How can a small helical protein grip a surface pieced together from helix, strand and loop, where greasy side chains sit among charged ones? Burying nonpolar atoms pays, but any polar group stripped of water needs a new partner. The target posing this problem is a YCII-related domain-containing protein from Hyphomicrobiales, and the binder is a 92-residue minibinder.

Target sequence: MPERSRFDMPHFLCKLRPPRTTFISDMTPDEVQLMRAHREYWTPRVETGAVVAMGPVADPAGGYGVAIIEAASEAALEAMQGADPVIAAGRGFAYENCRMLGIAVRPSQPLAPITSVSP

Starting binder: DPYVSAEEFVEILRDPDKAYEYISRLIEYLVGEGFTKSEVSEMLMFGFSMRIGDILEEYKEEYPEEYEELKENAEEFLKMARELIDEYFRRR

Backbone model:
């Protein structure tokens, strides 16, 4: 039974900085479709557990994306992020990553009460 | 619940009078909940953008001859939404 995956997986706080501070409020339709591709890229990784949590953040200085990502190394993280369509498109998005010193997460299993997801 | 169907949202995108009423109703709702201009702007523009992204992908696949016009309608909708938010908060 492989024991390494349970004890060797660092977590990273990842901030996705859009190309301008007004981005969330003034996306063009092409940018909207790019952000859809970005969401579709990461959604399966939420299901596998590689992404612990992700979502957009409202900030008076400009909205940005945030994710907590489990990866074997900084190199593995950067490879995963480089394949993100929003980075691959070369439109001025950038990731800023910090290694987390620890993490506590709630259980994701059905044994806990499940909050319904609103459409 | 003020949720609109995807079919209803496409009709809203195509009709400026419906768009005006829909956006205005949502602005009034969020302001009534106590959100600031910045919060209303980001919540609405993000939410509209997500719905528009889903709809445009569907049309690109299923109705390619209508896709470019709907994309233009979506751009006009997003512009109207930004303008209505600014106007609402300017009238105070």
């Amino acid at each position: 039974m492989p024991e390494r995956s349970r004890f060797d997986m660092p977590h990273f706080l990842c901030k996705l900085r859009p190309p301008r501070t007004t981005f969330i409020s003034d996306m063009t339709p092409d940018e909207v479709q790019l952000m859809r591709a970005h969401r579709e890229y990461w959604t399966p990784r939420v299901e596998t557990g590689a992404v612990v949590a992700m979502g957009p953040v409202a900030d008076p200085a400009g909205g940005y994306g945030v994710a907590i990502i489990e990866a074997a190394s900084e190199a593995a993280l950067e490879a995963m992020q480089g394949a993100d369509p929003v980075i691959a498109a070369g439109r001025g998005f950038a990731y800023e990553n910090c290694r987390m010193l620890g993490i506590a997460v709630r259980p994701s299993q059905p044994l806990a009460p499940i909050t319904s997801v609103s459409p | 619940d003020p949720y609109v169907s995807a079919e209803e949202f496409v009709e809203i995108l195509r009709d400026p009078d419906k768009a005006y009423e829909y956006i205005s109703r949502l602005i009034e709702y969020l302001v009534g909940e106590g959100f600031t201009k910045s919060e209303v702007s980001e919540m609405l523009m993000f939410g509209f953008s997500m719905r528009i992204g889903d709809i445009l992908e569907e049309y690109k696949e299923e109705y390619p001859e209508e896709y470019e016009e709907l994309k233009e309608n979506a751009e006009e909708f997003l512009k109207m939404a930004r303008e209505l938010i600014d106007e609402y908060f300017r009238r105070r």

All structures and outcomes here are computed, and none has been confirmed by experiment. Each variant is compared with the parent sequence, meaning the best design so far. At the outset, the binder cannot be placed on the target with confidence.

Problem: What does R82I do, replacing a charged side chain with a branched hydrocarbon in the binder's fourth helix?

Solution: It is predicted to be deleterious. Neither parent nor variant docks reliably, so no contact explains the loss.

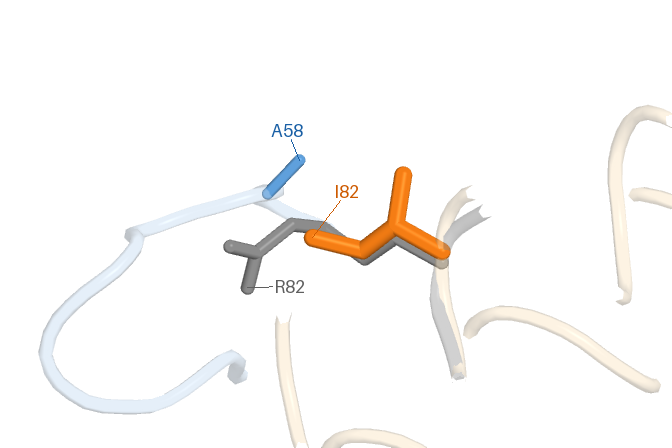
R82I with target Ala58; in all close-ups the old side chain is gray, the new one orange and the target's residues blue. Dashes in these pictures mark polar contacts in a single prediction; the text follows the consensus of the predictions, so the two can differ.

Problem: How does the charge reversal E42R fare in the binder's third helix?

Solution: Predicted binding is essentially unchanged. The placement is as uncertain with arginine as with glutamate, and the parent stays.

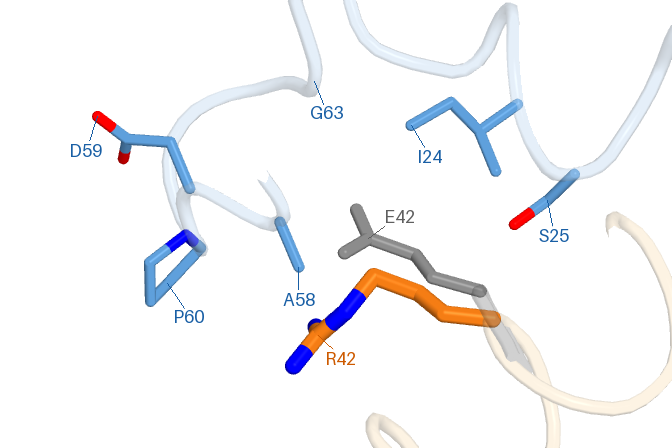
E42R with target Ile24, Ser25, Ala58, Asp59, Pro60 and Gly63.

Problem: What follows from F46P, one turn along that helix?

Solution: The variant underperforms in silico, again without a settled pose. Proline lacks the backbone NH that a helix uses for hydrogen bonding, so it may disturb the fold as well as removing an aromatic ring.

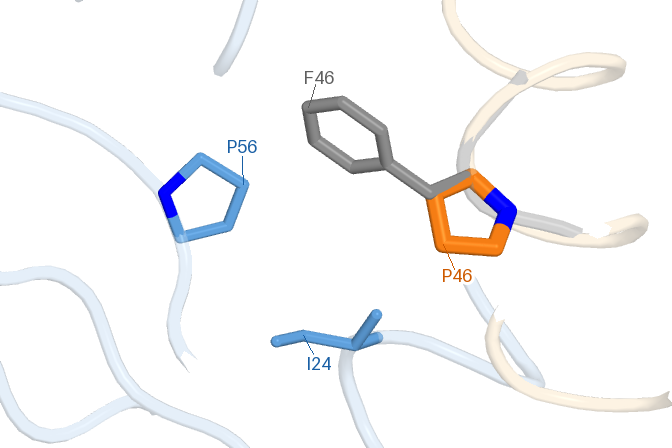
F46P with target Ile24 and Pro56.

Problem: What happens when D54A trims a third-helix aspartate to a methyl group?

Solution: The mutation is computed to be unfavorable. It removes a negative charge, but with both poses uncertain, no lost partner can be identified.

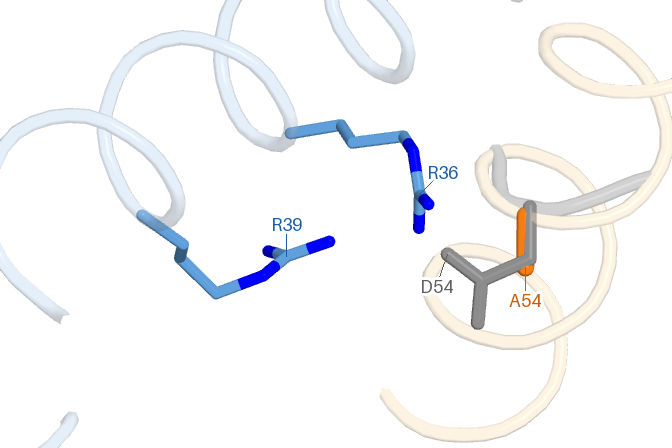
D54A with target Arg36 and Arg39.

Problem: Back in the fourth helix, how does the small side chain of R82A compare?

Solution: Predicted binding is reduced, and the binder still has no dependable placement. Both replacements of binder Arg82 do worse, perhaps because its charge is useful, though no contact shows this.

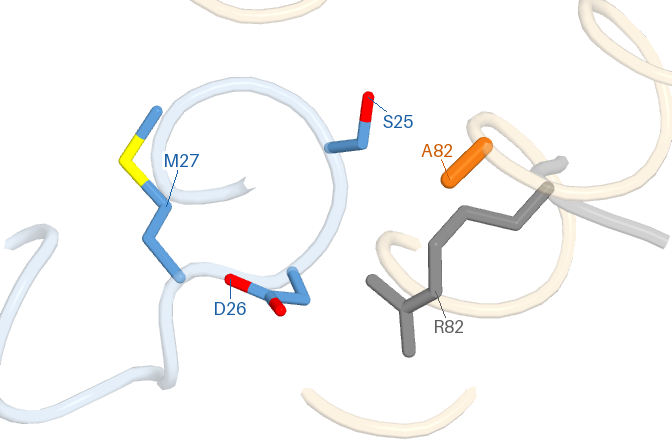
R82A with target Ser25, Asp26 and Met27.

Problem: What is the effect of E57L, which makes a third-helix position nonpolar?

Solution: It is predicted to be deleterious. Leucine suits helices well, but the complex remains too poorly defined to suggest a cause.

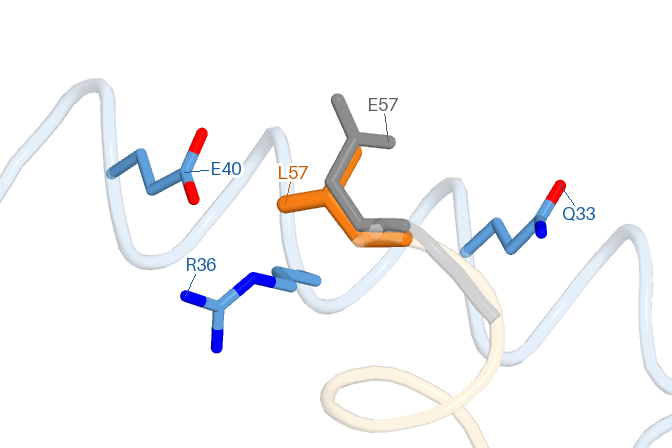
E57L with target Gln33, Arg36 and Glu40.

Problem: And what of a large aromatic ring there, E57W?

Solution: This mutation is predicted to be neutral. The broad face of tryptophan brings no trustworthy pose, and it is not kept.

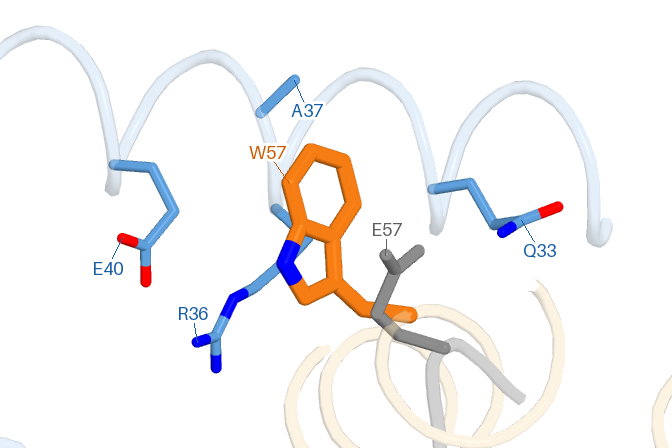
E57W with target Gln33, Arg36, Ala37 and Glu40.

Problem: How does the same position respond to a positive charge, E57K?

Solution: The variant underperforms in silico. Its docking is unresolved, so the loss cannot be assigned to repulsion from any particular target residue.

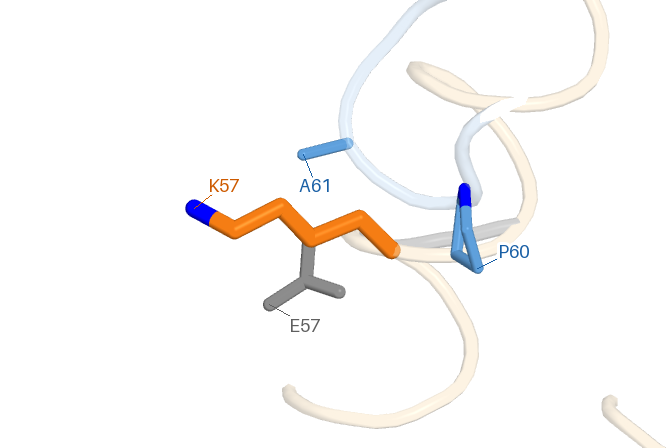
E57K with target Pro60 and Ala61.

Problem: What about the shorter, branched side chain of E57V?

Solution: It is computed to be unfavorable, and the pose stays uncertain. Neither size nor charge alone sorts the results at this position, and the binder keeps Glu57.

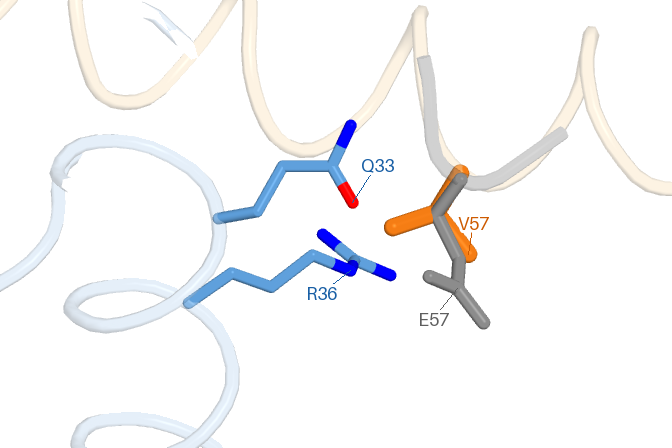
E57V with target Gln33 and Arg36.

Problem: What does a single added methyl group, G53A, do in the third helix?

Solution: Predicted binding is greatly improved. The binder now adopts a confident pose, with its Ala53 resting against Arg36 on a target helix. Alanine favors helices far more than glycine does, so it plausibly steadies this segment while offering a small surface to the arginine's hydrocarbon stem. This variant becomes the parent sequence.

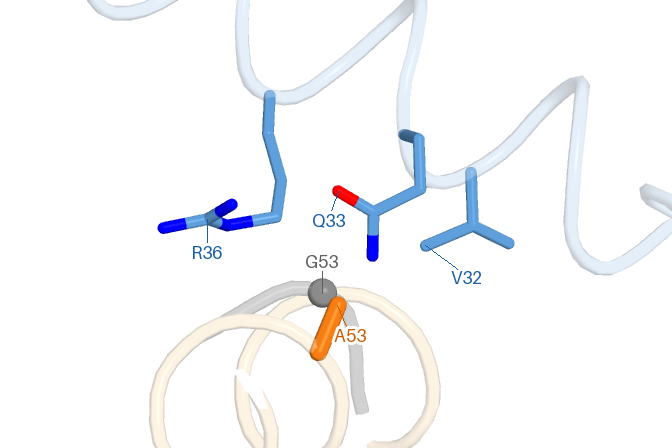
G53A with target Val32, Gln33 and Arg36.

Problem: One turn earlier, what comes of exchanging serine for tyrosine, S49Y?

Solution: The mutation is predicted to be strongly deleterious. Binder Ser49 sits against target Val32, whereas with tyrosine the complex loses its defined arrangement. A wide, rigid ring probably does not fit this spot.

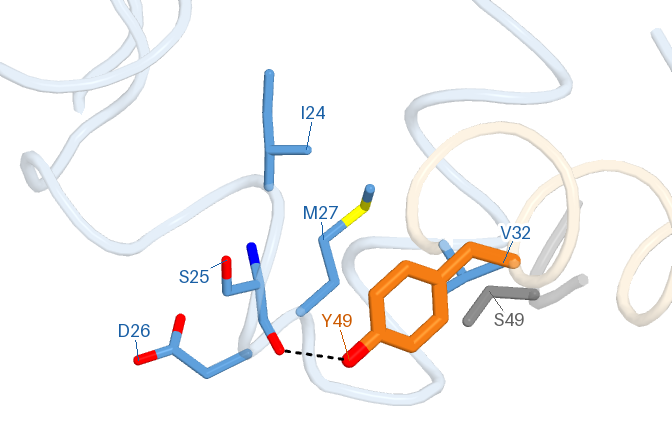
S49Y with target Ile24, Ser25, Asp26, Met27 and Val32.

Problem: How does E39D fare, shortening an acid near the start of the third helix?

Solution: It underperforms in silico. Both side chains only graze Ala58 in a target loop, so the contacts do not explain the difference. Aspartate's weaker preference for helices may contribute.

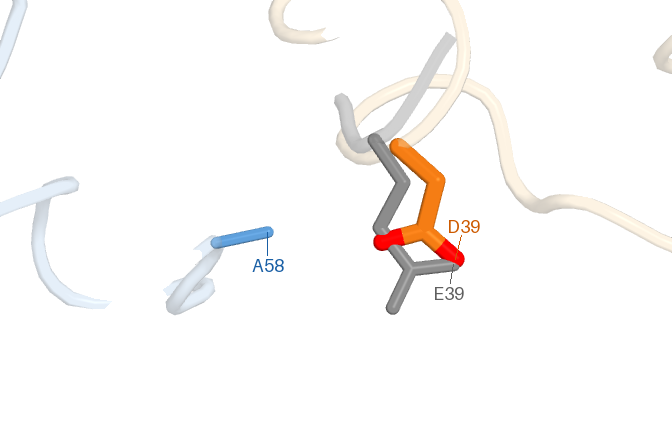
E39D with target Ala58.

Problem: What does D54G do, removing the side chain next to the binder's Ala53?

Solution: Predicted binding is sharply reduced. In the parent, binder Asp54 forms salt bridges with target Arg36 and Arg39; the variant has no reliable pose. Glycine may loosen the helix, but alanine also did worse here earlier, which suggests that the carboxylate itself matters.

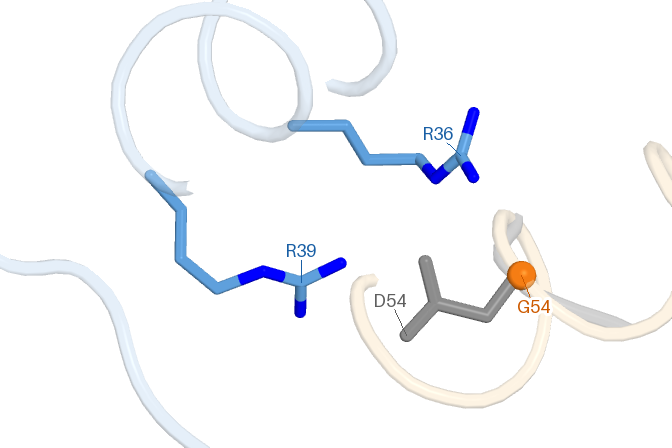
D54G with target Arg36 and Arg39.

Problem: What is the effect of turning an acid into its amide with E42Q?

Solution: The mutation is computed to be favorable. Binder Glu42 lies against target Ile24. Gln42 keeps that contact, adds target Ala58, and hydrogen bonds to the backbone of target Asp59 and Gly63. Binder Ser38 also gains a hydrogen bond to the backbone of target Pro60. Unlike a carboxylate, an amide can donate hydrogen bonds, which likely suits this loop. The mutation is carried forward.

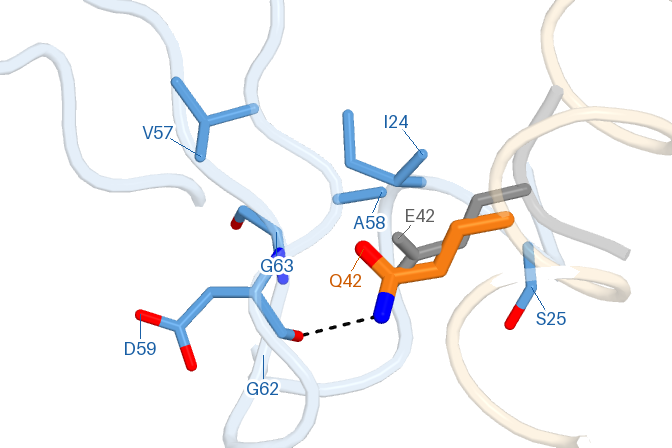
E42Q with target Ile24, Ser25, Val57, Ala58, Asp59, Gly62 and Gly63.

Problem: How does E39V compare, putting a nonpolar side chain beside that loop?

Solution: It outperforms the parent in silico. Binder Glu39 now lies against target Pro60, and valine does the same. The partner is unchanged, but a hydrocarbon probably matches the proline ring better than an acid does. Val39 joins the parent sequence.

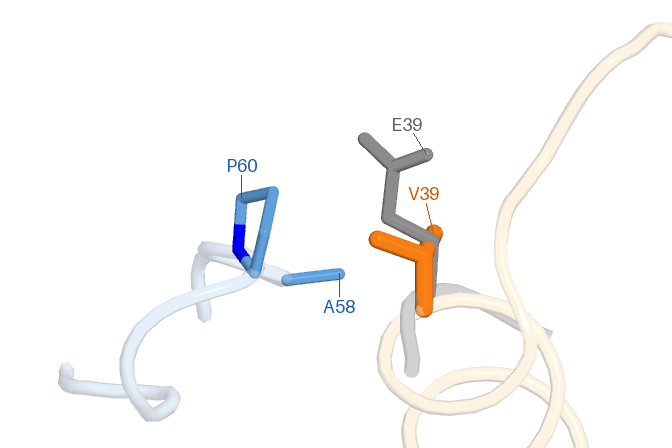
E39V with target Ala58 and Pro60.

Problem: What results from a similar move to valine at a nearby serine, S41V?

Solution: It is computed to be highly unfavorable. Binder Ser41 just brushes target Ser25, yet with valine the binder can no longer be placed confidently. So light a contact explains little, though branching may crowd the site or strain the helix.

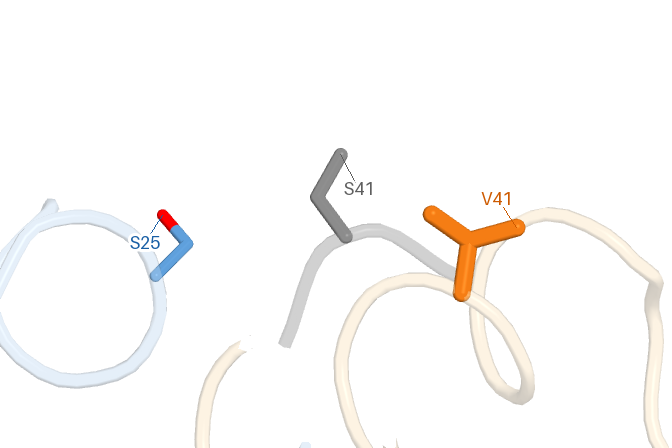
S41V with target Ser25.

Problem: What happens when Q42F trades the binder's amide for an aromatic ring?

Solution: Predicted binding is greatly reduced. Phe42 touches target Ile24, Ser25, Ala58, Asp59, Gly62 and Gly63, and binder Met50 gains contact with target Arg39. However, the hydrogen bonds of Gln42 to the loop vanish, as does that of binder Ser38 to target Pro60. Broader packing apparently cannot make up for leaving backbone groups without partners.

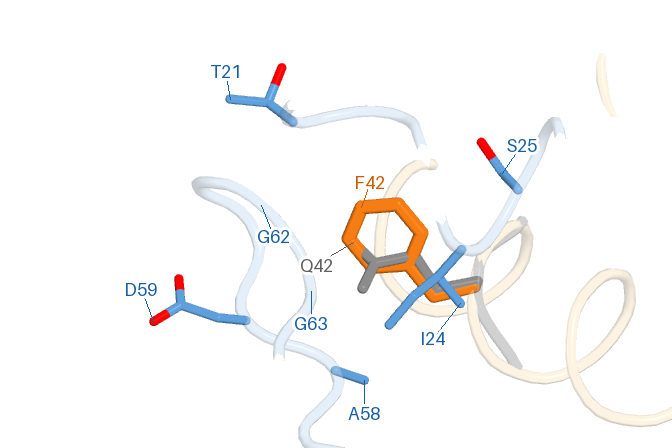
Q42F with target Thr21, Ile24, Ser25, Ala58, Asp59, Gly62 and Gly63.

Problem: How does a long, flexible, charged side chain fare in S49K?

Solution: It is predicted to be beneficial. In this parent, binder Ser49 only skims target Met27 and Val32. Lysine packs against both and hydrogen bonds to the backbone of Met27. Its slender chain can presumably bend into a space that tyrosine could not use. This variant becomes the parent sequence.

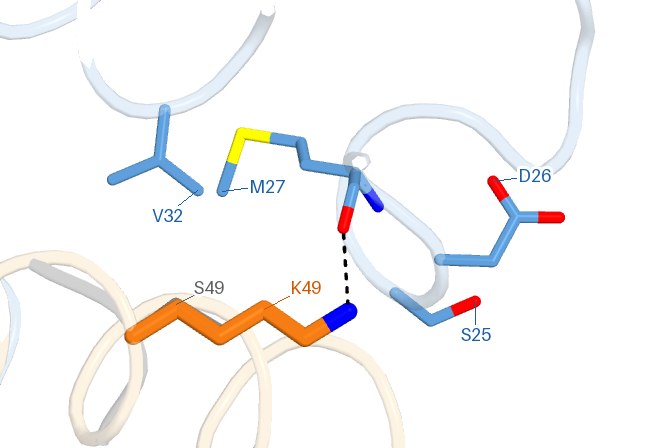
S49K with target Ser25, Asp26, Met27 and Val32.

Problem: What does M43V do, shortening a nonpolar side chain in the third helix?

Solution: It is predicted to be neutral. Methionine and valine each make only glancing contact with target Ala58, consistent with a peripheral position. The binder keeps Met43.

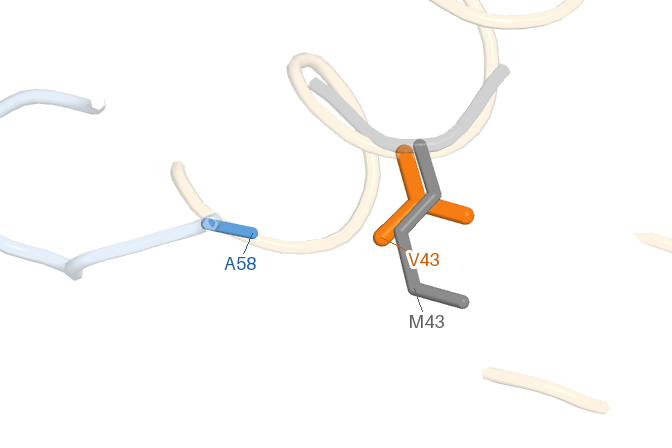
M43V with target Ala58.

The best design overall carries G53A, E42Q, E39V and S49K. It far outperforms the starting binder in silico and has a confidently modelled interface.

Final binder: DPYVSAEEFVEILRDPDKAYEYISRLIEYLVGEGFTKSVVSQMLMFGFKMRIADILEEYKEEYPEEYEELKENAEEFLKMARELIDEYFRRR

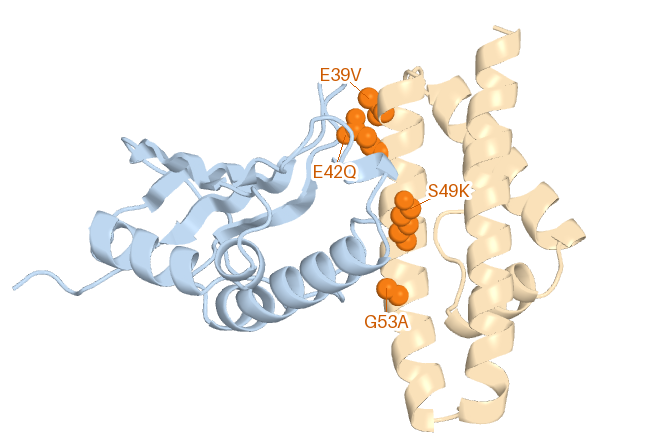
The final complex, with the target pale blue, the binder pale orange and the side chains that differ from the start as orange spheres.

For this target, the predictions favor one binder helix spanning several kinds of chemistry. At the target's loop, they favor an amide at binder position 42 to hydrogen bond with the backbone of Asp59 and Gly63, with binder Ser38 and the nonpolar Val39 meeting Pro60. In the middle, binder Lys49 supplies a flexible stem and a polar tip for target Met27 and Val32. Around it, binder Phe46 covers target Ile24, Met27 and Pro56, binder Met45 meets target Ser25, and binder Met50 lies on target Met35 and Arg36, although neither of these methionines was varied. At the far end, target Arg36 and Arg39 call for an acid at binder position 54, with the small, helix-forming Ala53 and the side chain of Glu57 resting against Arg36.

Within the binder, the predictions disfavor glycine at 53 or 54, proline at 46, aromatic rings at 42 or 49, valine at 41 and aspartate at 39. They reward side chains that pack while satisfying the target's backbone and charges over those that simply touch more of it.